Side-chain replacements in a nanobody against a PemK/MazF family toxin

The target was a type II toxin-antitoxin system PemK/MazF family toxin from Nitrososphaerota.

Target sequence: MIADQGMVDKTFKSQSGRNFVIKYVPVSNGCIILISEDSDQIGAISVSISSSNKSNTAKVIPSKYDSIFINTISEMVSRMKNGICITSLYSLKQLTLDDMKIIMDQIRDLIRT

Starting nanobody sequence: QVQLQESGGGLVQAGGSLRLSCAASEHPRGVFAMGWFRQAPGKEREFVAAISVLLDETYYADSVKGRFTISRDNAKRTQYLQMSSLKPEDTAVYYCAAARRYLIERDPGDVDYWGQGTQVTVSS

This is the structural model for those sequences.
């Protein structure tokens, strides 16, 4: 009954010393990505759908700090999966560009495995 | 509010090279896509190249793939388009582009900020 093997966890520290957890749940037509800082919480939510060279993104719960960044995550992943990506991002404070790049690299690595 | 300034255009003979530069007046928050479009007289503005700021991944129109290279210098807030093996068909006004999204997907409607353009003329 429990489908534990469908979720992948990744924990890492950014160069600024902030701790993040990525939880990745692949499904047949896409995935869910949960990103949280320190504690395991749901934050801003973005949904993207991609087919061919087009993507569409809906902002479901806006980010106080980084709404464009969460949309960027959803768009990249939905294009890589050629499907639907639901993304949650919880952060304690505004992300730096370096934080964002590290998060994106970790997501890309996670999805490619 | 973001201003994009192109430079490096000019007249060049076929087979020659040019490097276009595009400097941004500031670091606009949420701009993660940059690129180049071009417009020849009587034609619609068409996609040339794009780069993703967050991943440093590059994308090209088929007509320029292998001849043009887009790159960035983050410290200078500048992007470049290195054009090689230029053909008369490359003659156009080249526009720098930036957008508040992951990538510019060949559609001018994706672009939030345009430069004023720089003329590139390739003679035979």

All structures and outcomes described here were computed rather than measured, so they are plausible predictions that remain untested.

The first mutant, F32W in the binder's CDR1 (numbered sequentially along each chain), was a far poorer predicted binder than the starting design. Phe32 had nestled against target Ile68, Phe69, Thr72 and Met100, a mostly hydrophobic helical surface, whereas the tryptophan version could not be placed reliably on the target. The larger indole probably did not fit the space available. The starting design remained the parent, meaning the best design so far.

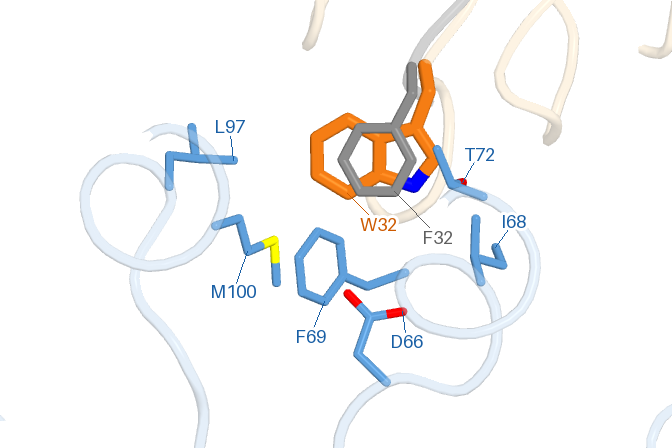
F32W is shown with the old side chain in gray, the new one in orange, and target residues including Ile68, Phe69, Thr72 and Met100 in blue. Dashes in these pictures mark polar contacts in a single prediction; a bond that most other predictions lack is treated as absent in the text.

With R100H, in CDR3, predicted affinity rose. Both arginine and histidine rested on target Ile68, while binder Leu55 lost its contact with target Met104. A compact ring may suit a hydrophobic neighbor better than a long, charged chain does, but the contacts did not explain the gain. This mutant became the parent.

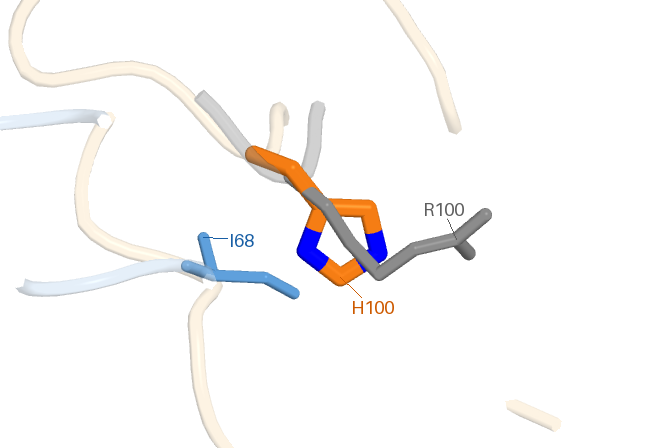
R100H is shown beside target Ile68.

F32W, made this time alongside His100, was again predicted to bind far worse. Phe32 had the same partners in this parent, and tryptophan again left no dependable model of the complex. The change in CDR3 had evidently done nothing to accommodate the larger ring.

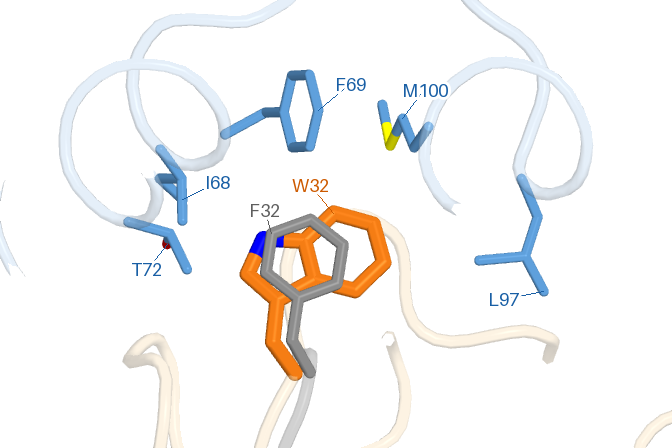
F32W is shown with target Ile68, Phe69, Thr72, Leu97 and Met100.

Predicted affinity fell sharply with G30S/Y102K, in CDR1 and CDR3. Binder Gly30 had only grazed target Ile68, but Tyr102 had lain across target Thr72, Glu75, Met76 and Arg79. The mutant had no well-defined binding mode. Lysine lacks tyrosine's broad face and would bring positive charge near Arg79, making it the likelier culprit, although neither replacement was tested alone.

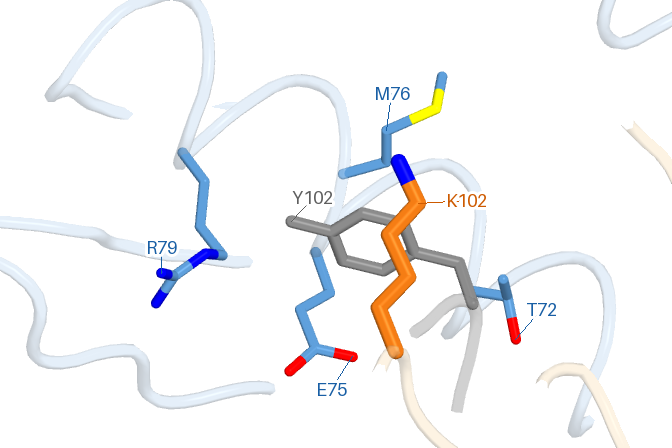
Y102K is overlaid on the parent's pose beside target Thr72, Glu75, Met76 and Arg79.

The CDR1 mutant R29Q/F32I was a much poorer predicted binder. Binder Arg29 had formed a salt bridge with target Asp66, hydrogen-bonded to the backbone of Tyr65 and leaned on Gln94. Glutamine cannot supply that charge, and branched isoleucine cannot reproduce the flat ring of Phe32. Either loss could explain why no convincing complex emerged.

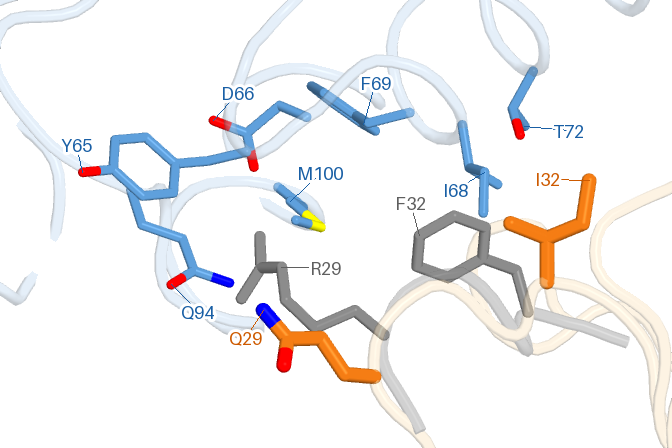
R29Q/F32I is shown with target residues including Tyr65, Asp66, Phe69 and Gln94.

G30N left predicted affinity essentially unchanged. Asparagine made fuller contact with target Ile68 than glycine had, so there was room for a side chain here, but a polar amide probably gained little against a hydrocarbon surface. The replacement was not kept.

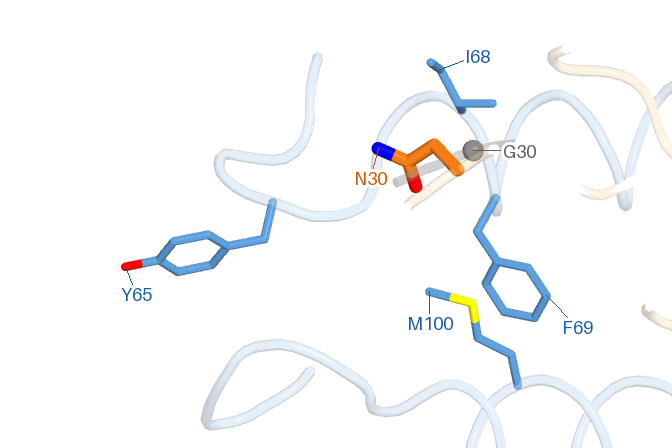
G30N is shown with target Tyr65, Ile68, Phe69 and Met100.

The Y102P mutant was predicted to bind far worse than the parent. It removed the ring that had covered the target helix from Thr72 to Arg79, and its position on the target became uncertain. Proline also restricts the backbone, so a distorted CDR3 may have compounded the lost packing.

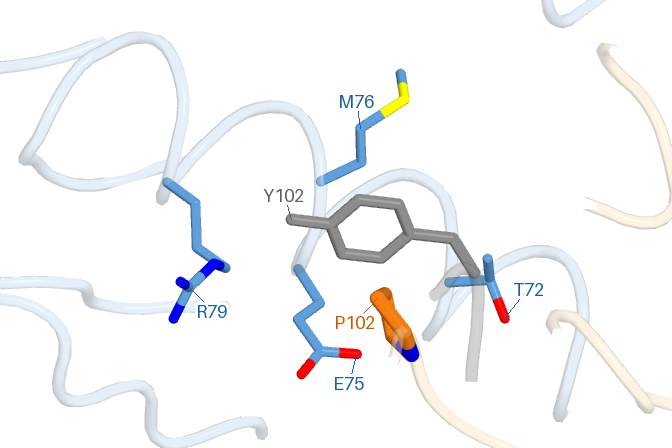
Y102P is overlaid on the parent's pose beside target Thr72, Glu75, Met76 and Arg79.

In CDR2, V53Y/E57N caused a large fall in predicted affinity. Binder Val53 had sat against target Leu97, and Glu57 had formed a salt bridge with target Arg108. The mutant gave no trustworthy arrangement to inspect. Crowding by tyrosine, loss of the charge pair, or both could have been responsible.

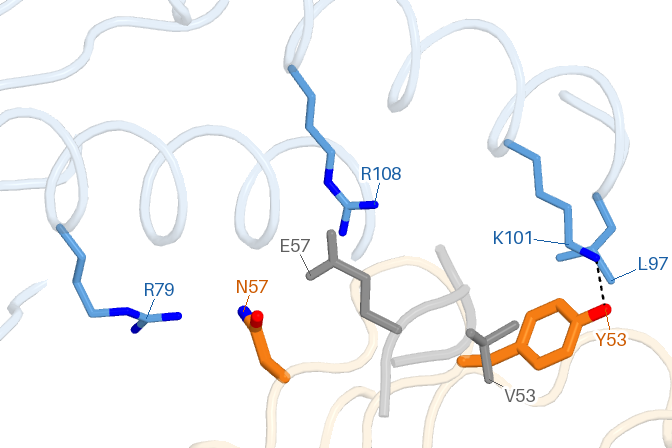
V53Y/E57N is shown with target Arg79, Leu97, Lys101 and Arg108.

F32K made a far poorer predicted binder. It put a flexible, charged chain where the phenyl ring had met target Ile68, Phe69, Thr72 and Met100, and the nanobody no longer had a clear placement. Burying a charge among such residues is costly, which probably explained the result.

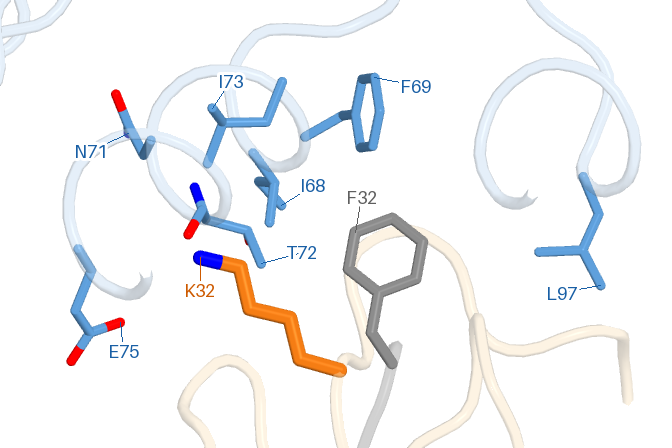
F32K is overlaid on the parent's pose near target residues including Ile68, Phe69, Thr72 and Leu97.

Predicted affinity fell with E57D. Aspartate kept the salt bridge to target Arg108, and binder Leu55 gained contacts with target Met104 and Asp105. However, binder Val53 left target Leu97, binder Asp56 lost its salt bridge to target Lys101, and binder Tyr102 left target Arg79. Reaching the same partner with a shorter acid may have shifted CDR2, so that a conservative replacement had costs elsewhere.

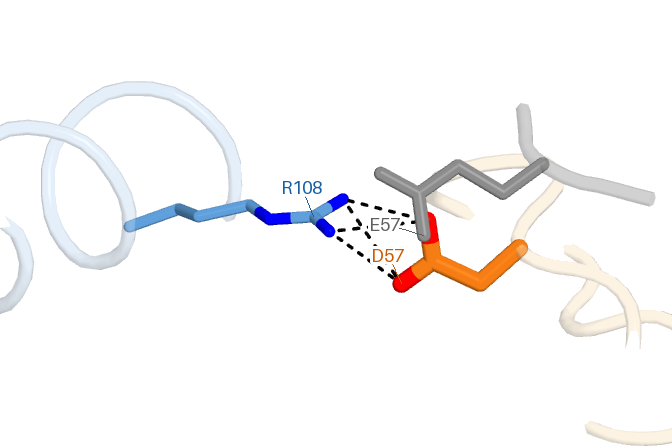
E57D is shown beside target Arg108.

G30L/V53I, spanning CDR1 and CDR2, was predicted to bind better. Leu30 settled against target Ile68 and Met100, where glycine had offered almost nothing. Ile53 only brushed target Leu97 and Lys101, whereas valine had rested on Leu97. Binder Phe32 also reached target Leu97 and binder Leu54 reached target Lys101, though Tyr102 lost target Arg79. Extra hydrophobic packing by Leu30 was a plausible cause, but the replacements were not separated. Both were carried into the new parent.

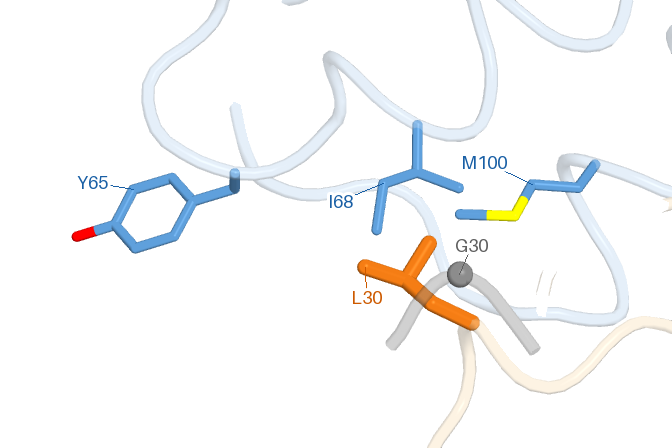
G30L is shown with target Tyr65, Ile68 and Met100.

With L55P/R101L, in CDR2 and CDR3, predicted affinity fell steeply. Binder Leu55 had lain along target Arg108, and binder Arg101 had formed a salt bridge with target Glu75 while sitting near the like-charged Arg79. No reliable complex was obtained. Any relief from repulsion was apparently outweighed by the lost salt bridge, the proline's effect on CDR2, or both.

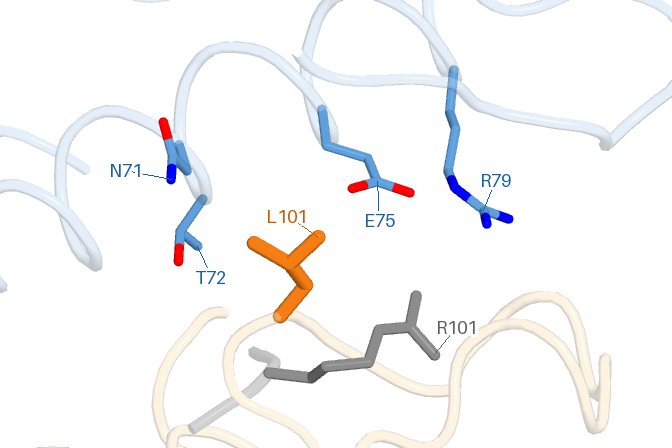
R101L is shown with target Asn71, Thr72, Glu75 and Arg79.

The CDR2 mutant L54I/E57G was predicted to bind about as well as the parent and was not kept. Ile54 retained leucine's contacts with target Phe69, Met100, Lys101 and Met104. Gly57 gave up the salt bridge to target Arg108, but the backbone of binder Leu55 gained a hydrogen bond to that arginine. This may have compensated, and it suggested that the salt bridge was dispensable in this setting.

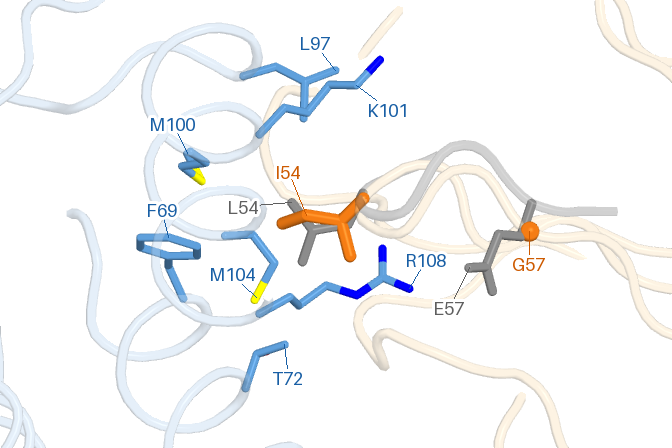
L54I/E57G is shown with target residues including Phe69, Met100, Lys101, Met104 and Arg108.

P28T, in CDR1, gave a better predicted binder. Neither proline nor threonine touched the target consistently, so the contacts offered no explanation. Removing proline's backbone constraint may have helped the loop position the neighboring Arg29 and Leu30. This mutant became the parent.

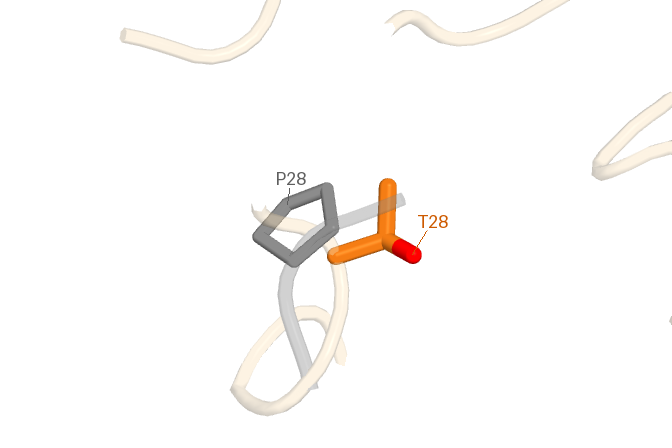
P28T is shown with no target residue close enough to be drawn.

V31I/Y102E was predicted to bind worse. Binder position 31 made no lasting target contact with either side chain. Tyr102 had covered target Thr72, Glu75 and Met76, whereas glutamate merely skimmed Thr72, Met76 and Met104. Some contacts appeared, including a backbone hydrogen bond from binder His100 to target Thr72, but binder Leu30, Phe32 and Leu54 lost target Met100, Leu97 and Lys101, respectively. The missing ring seemed the likelier cause.

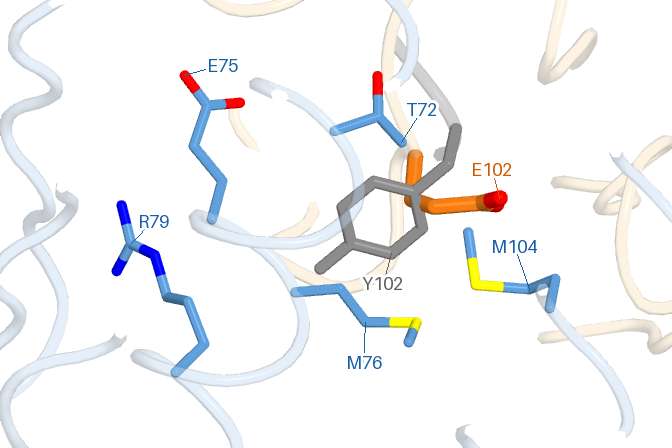
Y102E is shown with target Thr72, Glu75, Met76, Arg79 and Met104.

Predicted affinity also fell with Y102E alone, showing that this replacement was enough to do harm. Of tyrosine's partners, glutamate kept only target Thr72. The same losses at binder Leu30, Phe32 and Leu54 recurred, despite new contacts from binder Arg29 to target Gln94 and Leu97 and from binder Ile53 to Leu97. An acid was probably a poor match for a surface bearing hydrophobic Met76 and acidic Glu75.

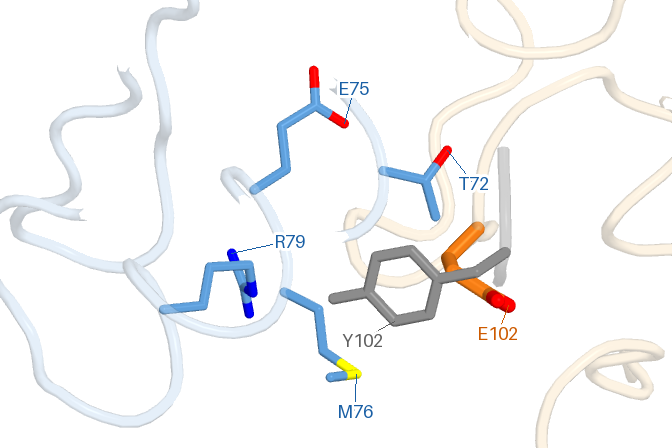
Y102E is shown with target Thr72, Glu75, Met76 and Arg79.

A33G/Y102E was likewise a poorer predicted binder than the parent. Neither alanine nor glycine at CDR1 position 33 engaged the target steadily, and Glu102 rested only on target Met76. Binder Ile104 and Glu105 gained packing against target Arg79, while target Leu97 gained binder Ile53 as a partner and lost Phe32. These adjustments apparently could not make up for the tyrosine, and the parent was retained.

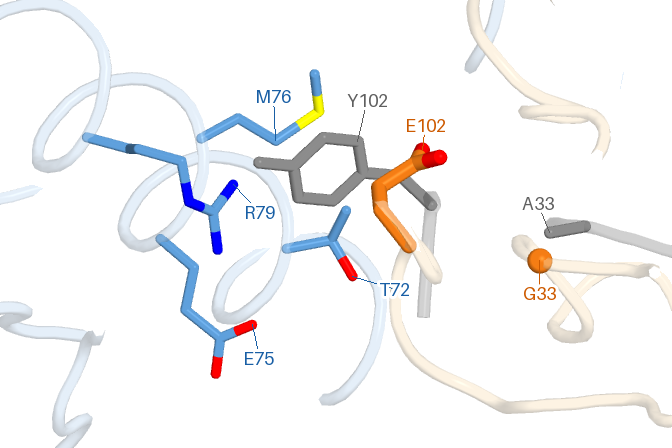
A33G/Y102E is shown with target Thr72, Glu75, Met76 and Arg79.

The best design overall carried P28T/G30L/V53I/R100H and was predicted to bind far better than the starting nanobody, with a confidently modelled interface.

Final sequence: QVQLQESGGGLVQAGGSLRLSCAASEHTRLVFAMGWFRQAPGKEREFVAAISILLDETYYADSVKGRFTISRDNAKRTQYLQMSSLKPEDTAVYYCAAAHRYLIERDPGDVDYWGQGTQVTVSS

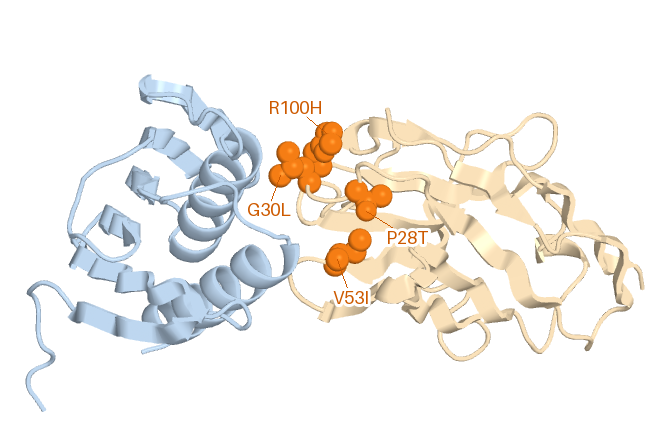
The final complex is shown with the target in pale blue, the binder in pale orange, and side chains that differ from the start as orange spheres.

The predictions favored a binder that covered the target's hydrophobic helical surface with well-fitted side chains. Binder Phe32 was central, lying against target Ile68, Phe69, Thr72, Leu97 and Met100, and Tyr102 supplied a broad ring over target Thr72, Glu75 and Met76. Aliphatic residues at binder positions 30, 54 and 55 extended this packing, with Leu30 favored together with Ile53. Histidine at binder position 100 and threonine at 28 also helped, for less clear reasons.

Around that core, the favored design paired binder Arg29 with target Asp66, Asp56 with target Lys101, Glu57 with target Arg108, Arg101 with target Glu75, and Glu105 with target Arg79, although none of these pairs was shown to be essential by itself. The predictions argued against tryptophan or lysine at binder position 32, proline or glutamate at 102, and aspartate at 57. They also strongly disfavored G30S/Y102K, R29Q/F32I, V53Y/E57N and L55P/R101L, each of which could be judged only as a pair.